# Remodelling a helical minibinder against lysozyme

The starting design is a 71-residue minibinder that lays its second helix across a patch of helices and loops on its target, lysozyme.

Target sequence: MFNGIDVSRHQGDIDWDSVNPHIDFSMIRAGFGKNNIDAKARRNVSECERLGIPYGLYWFSYALHPEMAKKEAEYLIEFIGEHKPEYPIVYDFEYDTVTHATKNGVSINRQFVLDSTEEFCRTLEEHGFYAMFYTNRDYYQRYYQASKVAEKYDMWYARYSQSAGRKVTLWQYSDKGKLPGISGYVDLDRTERDYPLIIKKNNLNNWR

Starting binder sequence: MKLPRRDGESPESRARRKAIAAELEALMRLISRAIDAISSSPAGGSPSGHRAVQELRRLRRRIQELLVELS

A model of the two together, with the target as the first chain:
């Protein structure tokens, strides 16, 4: 079992030296929407690289159509630059994504979510990155269950219970984590997959 | 773990690489179980428990690097 956290600007200035003994990996928010870089993203990446903490990256979607999800993948690829993440690169579609779409007169349905996820993940793969999507129990059932997208891509699955309740590759199991070096709560994640081995062995994420 | 063939490799050499990879994967599982056991125990919250887990994580990282090189 590999244990990690996921973080954004909402965790503030993390004391990564204090966090390091307690984790195997971190998932870091790079940005959101139309090229908005997370205010702590560069610091979090730099600190993980300094300490040798394996990390992945995610982008919070505000796409109003699948072509914008492709653009969001392109913003994330630009953010990655020559960095060498050892964990997946993730499409994050959540409730605020739907709320934003509604405010802009766009109806979200199953096909919209599937097309947007496909556009994002396919664009990442075409550039040599290990793609993944994030969802929760409700959205999996509504949008992803029994889809070709869920069959093709690994899933980062949120369910705050004693089990994930399904076979998943990356499980967010708590949003109430407490760690030395982080003020307040942090999301807790776990996986049985050795993503650094998989990614490096397959020359993904800028690994040669 | 699937182990790609190397060009010109003898069956004996491939069998040896597969055996070594399998042993390293078994060690990774043992280390992971030790980390989980310490972390879930009362000792896991102590300074010595944290230090032990940190060293086991470093060892697991080194084995992972060997598996990359072996592939």
């Amino acid at each position: 079992m590999f244990n990690g956290i996921d973080v954004s600007r909402h965790q503030g200035d993390i004391d990564w030296d204090s966090v390091n003994p307690h984790i195997d990996f971190s998932m870091i928010r790079a940005g959101f929407g139309k090229n908005n870089i997370d205010a702590k993203a560069r610091r979090n990446v730099s600190e993980c690289e300094r300490l040798g903490i394996p990390y992945g990256l995610y982008w919070f979607s505000y796409a109003l159509h699948p072509e914008m999800a492709k653009k969001e993948a392109e913003y994330l690829i630009e953010f990655i630059g020559e960095h060498k993440p050892e964990y997946p690169i993730v499409y994050d579609f959540e409730y605020d994504t739907v709320t934003h779409a509604t405010k802009n007169g766009v109806s979200i349905n199953r096909q919209f979510v599937l097309d947007s996820t496909e556009e994002f993940c396919r664009t990442l793969e075409e550039h040599g990155f290990y793609a993944m999507f994030y969802t929760n129990r409700d959205y999996y059932q509504r949008y992803y269950q029994a889809s070709k997208v869920a069959e093709k891509y690994d899933m980062w699955y949120a369910r705050y219970s004693q089990s994930a309740g399904r076979k998943v590759t990356l499980w967010q199991y708590s949003d109430k984590g407490k760690l030395p070096g982080i003020s307040g709560y942090v999301d807790l994640d776990r996986t049985e997959r050795d993503y650094p081995l998989i990614i490096k062995k397959n020359n993904l994420n800028n690994w040669r | 773990m699937k182990l790609p063939r190397r060009d010109g490799e003898s069956p004996e050499s491939r069998a040896r690489r597969k055996a070594i990879a399998a042993e390293l994967e078994a060690l990774m599982r043992l280390i992971s179980r030790a980390i989980d056991a310490i972390s879930s125990s009362p000792a896991g919250g102590s300074p010595s428990g944290h230090r032990a887990v940190q060293e086991l994580r470093r060892l697991r990282r080194r084995i992972q690097e060997l598996l990359v090189e072996l592939s």

All structures and binding outcomes described here are computational predictions, not measurements.

Along that helix, the binder's His50 and Gln54 rest on target His22 and Pro21, respectively. Arg57 and Arg60 form salt bridges with target Asp24, and Arg61 pairs with target Glu86. Farther on, Gln64 hydrogen-bonds to target Asp194, while Leu67 and Val68 lie against target Leu197. Both ends of the binder touch target Lys201.

Each round modifies the parent sequence, meaning the best design so far, and replacements always name binder residues.

## Round 1: Gln54Leu

Gln54Leu is predicted to improve binding. The glutamine touches only target Pro21, whereas leucine covers Asn20 as well, and a nonpolar side chain plausibly suits the proline ring better. Nearby, binder Arg57 trades its hydrogen bond to the backbone of target His22 for bonds at Asn20 and Ile23. Leu54 enters the parent sequence.

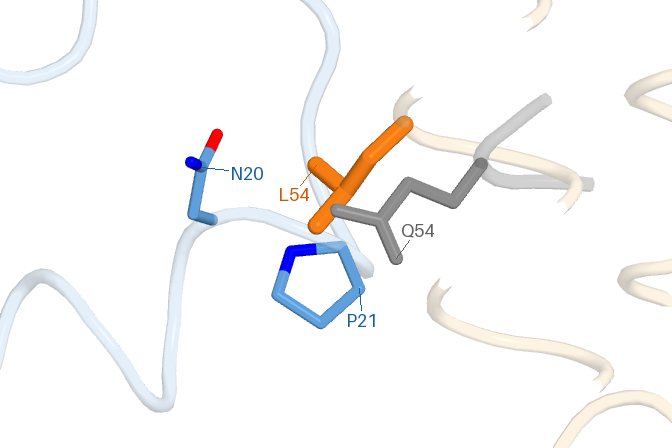
Gln54Leu beside target Asn20 and Pro21, with the old side chain gray, the new one orange and target residues blue. Only one of the repeated predictions is pictured each time, with dashes for its possible hydrogen bonds; some don't hold up in repeat predictions, and the text doesn't count them.

## Round 2: Leu54Gly

With Leu54Gly, predicted affinity is far lower, and the binder cannot be placed reliably. Glycine removes the side chain covering target Asn20 and Pro21, and its flexibility may also destabilize the helix. Leucine stays.

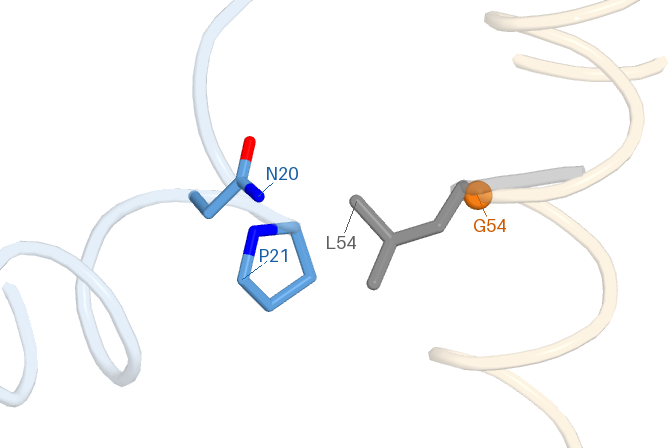
Leu54Gly overlaid on the parent's pose, near target Asn20 and Pro21.

## Round 3: His50Leu/Arg57Glu

His50Leu/Arg57Glu ranks far lower and yields no trustworthy complex. In the parent, His50 touches target Pro21, while Arg57 bonds to the target backbone and pairs with Asp24. Glutamate cannot donate those hydrogen bonds and would face a like charge. That makes it the likelier culprit, though this pair does not separate the two effects.

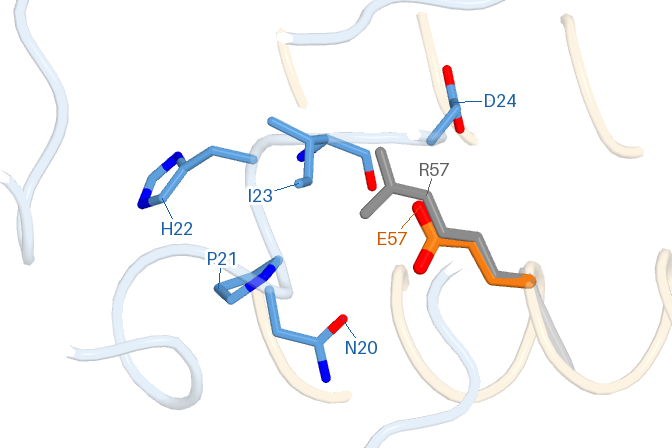
Arg57Glu overlaid on the parent's pose, with target Asn20 through Asp24.

## Round 4: Arg57Thr

Arg57Thr alone is predicted to be very harmful, leaving the binder's position uncertain. Threonine brings no negative charge, so repulsion is not needed for a large loss here. It is probably too short to reach the target backbone at Asn20, Pro21 and Ile23, and it cannot form the salt bridge to Asp24.

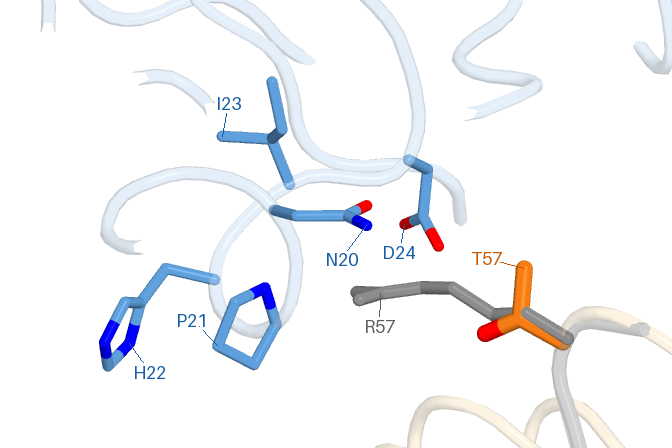
Arg57Thr superimposed on the parent's pose, beside target Asn20 through Asp24.

## Round 5: Leu54Lys

Leu54Lys is far inferior by the score. Lysine only grazes target Pro21 and leaves Asn20 uncovered, while binder Arg57 loses the backbone bonds that arrived with leucine. Taken with glutamine and glycine, this suggests that snug nonpolar packing at position 54 helps seat the neighbouring side chains.

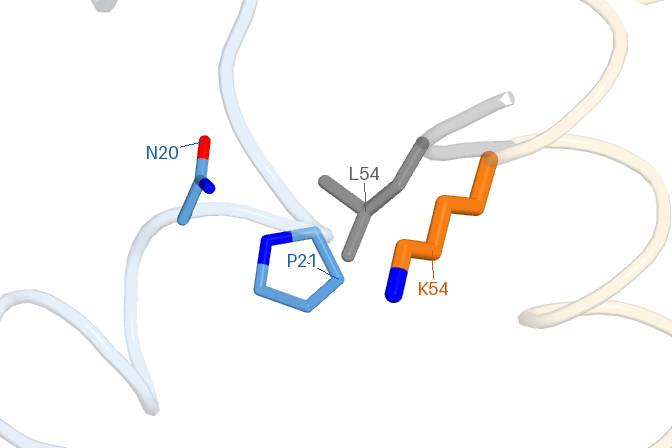
Leu54Lys next to target Asn20 and Pro21.

## Round 6: Arg61Tyr/Gln64Glu

The pair Arg61Tyr/Gln64Glu is predicted to impair binding severely, and no dependable arrangement emerges. The parent's Arg61 pairs with target Glu86 and bonds to the backbone of Gly52, while its Gln64 bonds to target Asp194 and Lys200. Tyrosine gives up the salt bridge, and glutamate would put an acid beside Asp194. Either could account for the loss.

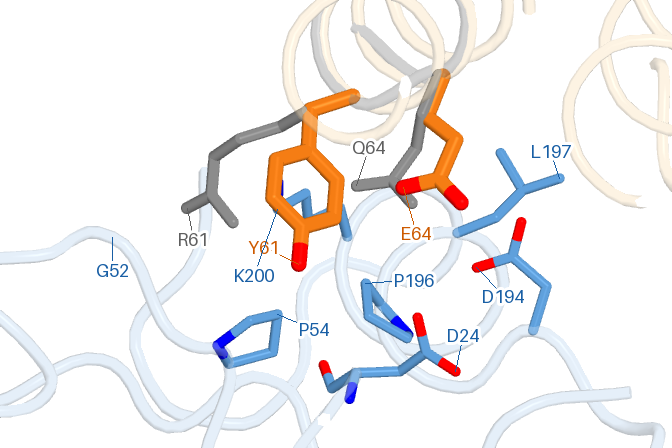
Arg61Tyr/Gln64Glu overlaid on the parent's pose, among target residues including Gly52, Asp194 and Lys200.

## Round 7: Arg60Lys

Arg60Lys ranks far below the parent sequence, with no reliable docking. Arg60 lies against target Phe2 while pairing with Asp24. Since lysine keeps the charge, the position seems to need something more, perhaps arginine's longer reach or its flat guanidinium group, which packs well against aromatic rings.

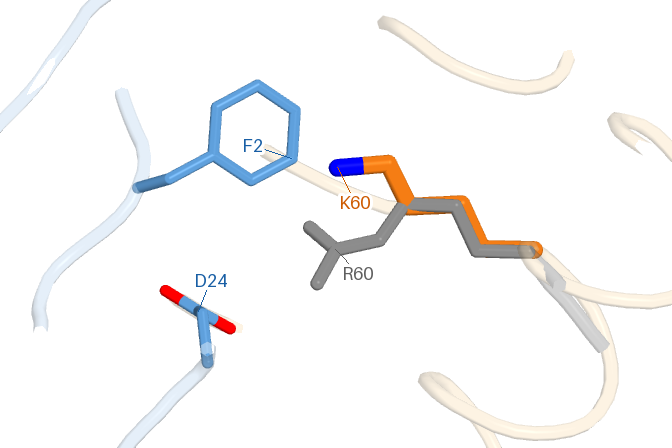
Arg60Lys superimposed on the parent's pose, with target Phe2 and Asp24.

## Round 8: Gln64Tyr

Predicted affinity is much lower for Gln64Tyr, and the complex is poorly defined. Glutamine fits against target Pro196 and Leu197 while bonding to Asp194 and Lys200. A rigid, bulky ring may be unable to follow that surface and still position its polar tip.

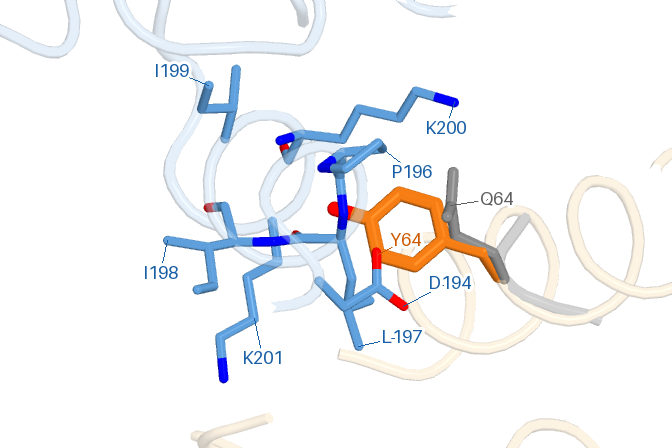
Gln64Tyr overlaid on the parent's pose, near target Asp194 and Pro196 through Lys201.

## Round 9: Arg61Asn

Arg61Asn is predicted to be strongly harmful, and the binder finds no convincing placement. Asparagine would relieve the like-charge encounter with target Lys200, but it is neutral and probably too short for target Glu86 and Gly52. Arginine's favourable contacts appear to outweigh the repulsion.

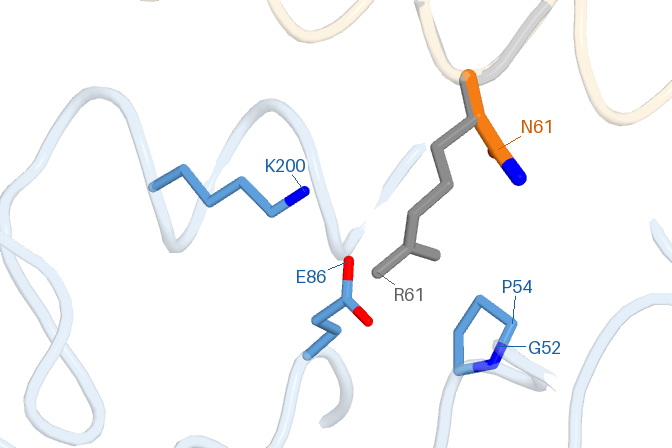
Arg61Asn set on the parent's pose, with target Gly52, Pro54, Glu86 and Lys200.

## Round 10: Val68Lys

Val68Lys ranks much lower, again without a credible complex. Valine, near the end of the second helix, rests against target Lys200. The replacement would turn a nonpolar contact into a meeting of positive charges, with target Lys201 also nearby. The parent sequence still carries only Gln54Leu.

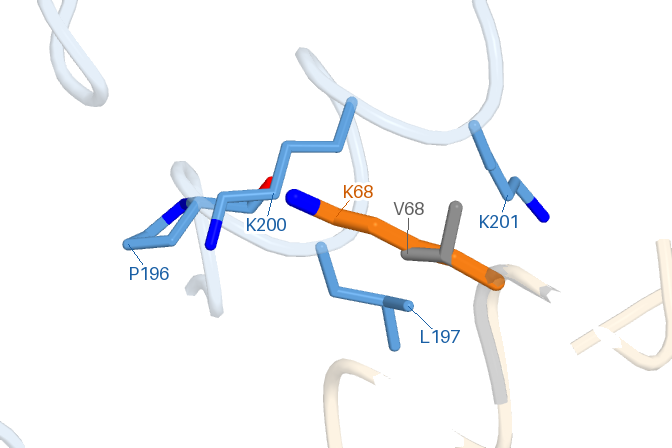
Val68Lys overlaid on the parent's pose, beside target Pro196, Leu197, Lys200 and Lys201.

## Round 11: Ser39Arg

Ser39Arg, in the first helix, gives higher predicted affinity. Serine makes no lasting contact, but arginine reaches the target, bonding to the backbone of Pro21 and Ile23, lying against His22 and Ile23, and pairing with Asp24.

Binder Arg57 gives up some of its contacts there and gains a further bond to target Asn20, while binder Val53 settles on target Pro21. The benefit probably comes from bringing the first helix into the interface. Arg39 is carried forward.

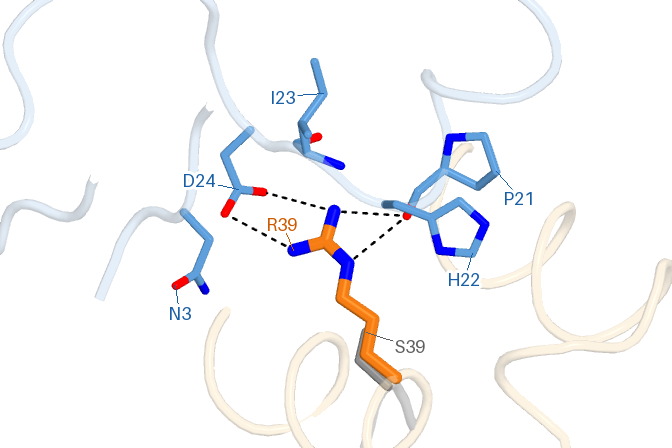
Ser39Arg with target Asn3 and Pro21 through Asp24.

## Round 12: Arg57Lys/Gln64Arg

Together, Arg57Lys/Gln64Arg are superior by the score. Lys57 preserves arginine's hydrogen bonds to target Asn20 and Ile23. Arg64 replaces a hydrogen bond to target Asp194 with a salt bridge and adds packing against Pro196 and Leu197, which Gln64 no longer has in this parent. The contacts point toward position 64, but neither replacement is tested alone. Both join the parent sequence.

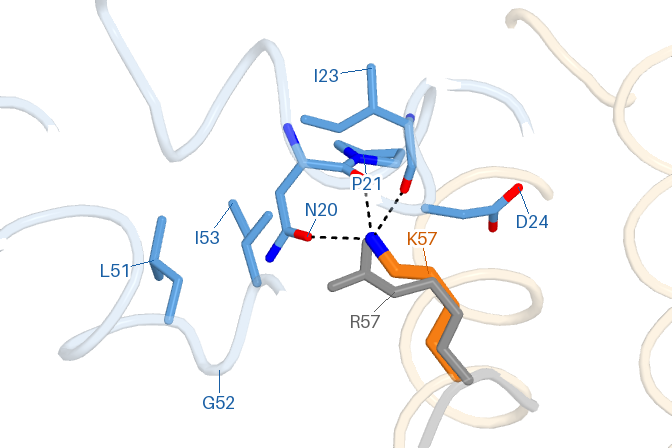
Arg57Lys among target residues including Asn20, Pro21, Ile23 and Asp24.

## Round 13: Ser32Met/Lys57Asn

Ser32Met/Lys57Asn is predicted to impair binding. In the first helix, Ser32 only brushes target Phe2, and methionine makes fuller contact with target Met1 and Phe2. Asn57, however, loses lysine's hydrogen bonds and scarcely reaches target Asn20 and Asp24. Shortening position 57 probably costs more than the new packing returns, though methionine's own effect is unknown. Neither is kept.

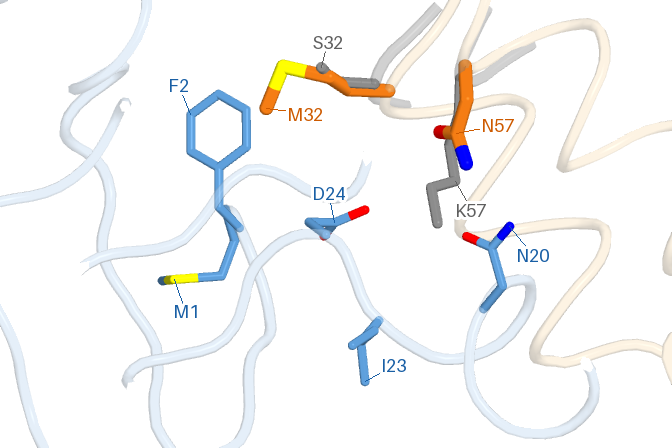
Ser32Met/Lys57Asn with target Met1, Phe2, Asn20, Ile23 and Asp24.

## Round 14: Pro4Lys

Pro4Lys is predicted to be harmless, ranking about level with the parent. Proline, in the binder's opening loop, has no persistent target contact, whereas lysine bonds to the backbone of target Lys201. The contacts do not explain why this brings no gain. Proline is retained.

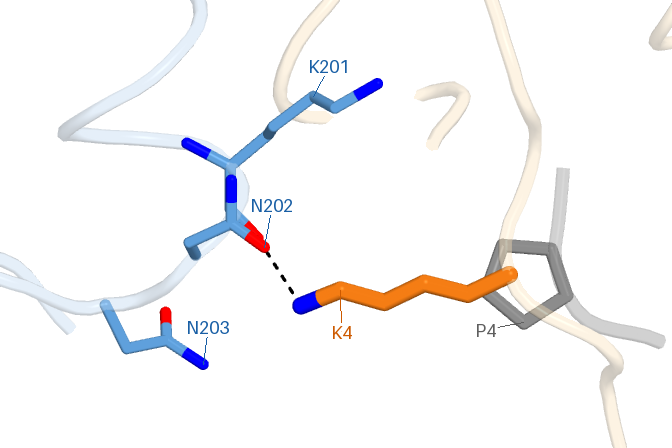
Pro4Lys near target Lys201, Asn202 and Asn203.

## Round 15: Arg39Val

Arg39Val lowers predicted affinity. Like the original serine, valine fails to engage the target, so arginine's contacts from Pro21 through Asp24 disappear. Binder His50 also loses touch with target His22. This supports the view that position 39 needs length and a hydrogen-bonding, positive tip, and arginine stays.

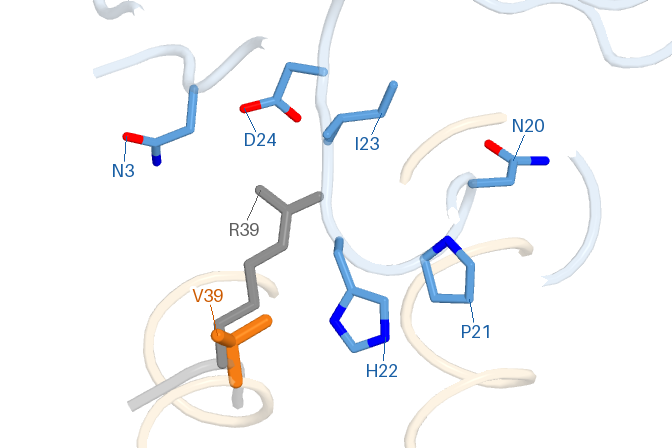
Arg39Val beside target Asn3 and Asn20 through Asp24.

## Round 16: Val68Ile

Val68Ile leaves predicted affinity essentially unchanged. Isoleucine keeps valine's contact with target Lys200 and extends to Leu197. The site apparently accepts a slightly larger nonpolar side chain without rewarding it, and valine remains.

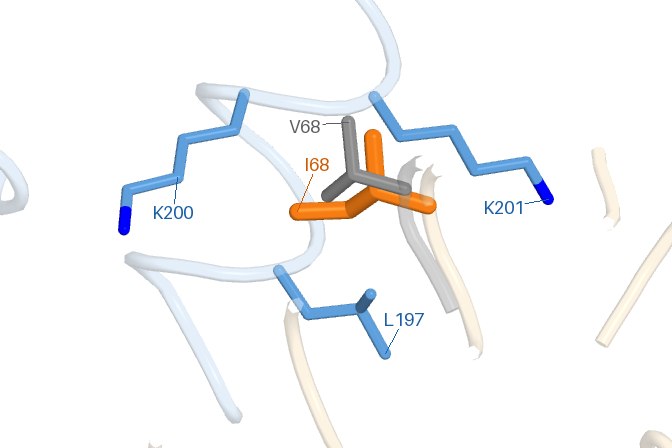
Val68Ile with target Leu197, Lys200 and Lys201.

## The final design: Ser39Arg/Gln54Leu/Arg57Lys/Gln64Arg

The best design is the one from round 12. It ranks far higher than the start, and its interface is predicted with confidence.

Final binder sequence: MKLPRRDGESPESRARRKAIAAELEALMRLISRAIDAIRSSPAGGSPSGHRAVLELKRLRRRIRELLVELS

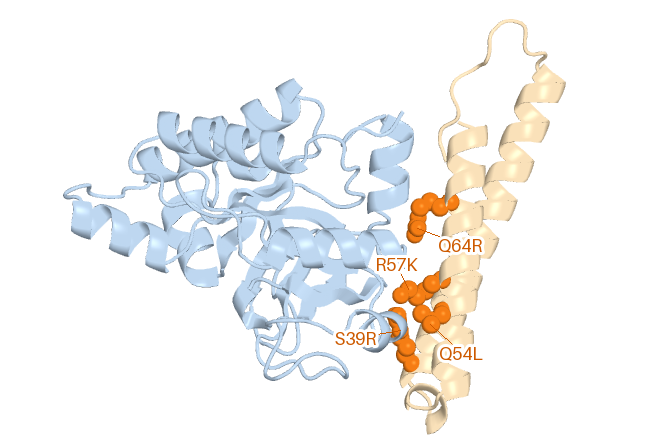
The whole final complex, with the target pale blue, the binder pale orange and side chains that differ from the start as orange spheres.

## What this target wants from a binder

The predictions favor long, positive side chains directed at the target's acids and exposed backbone. Binder Arg39 and Arg60 share target Asp24, Arg61 meets target Glu86, and Arg64 meets target Asp194. Position 57 appears to need a long hydrogen-bond donor for target Asn20 and Ile23. Both arginine and lysine make those bonds, whereas lysine is no substitute at position 60.

Around these polar contacts, the predictions favor nonpolar packing: leucine at binder position 54 over target Asn20 and Pro21, and valine or isoleucine at 68 against target Lys200. Binder Val53 and Leu67 add packing whose importance is untested.

The changes to avoid, by these predictions, are short side chains at binder positions 39, 57 and 61, glycine at 54 and tyrosine at 64. Acids facing target Asp24 or Asp194 also look unfavorable, though they appear only in paired replacements. Positive charge seems to help only where it finds a partner, since lysine at the packing positions 54 and 68 sharply lowers predicted affinity.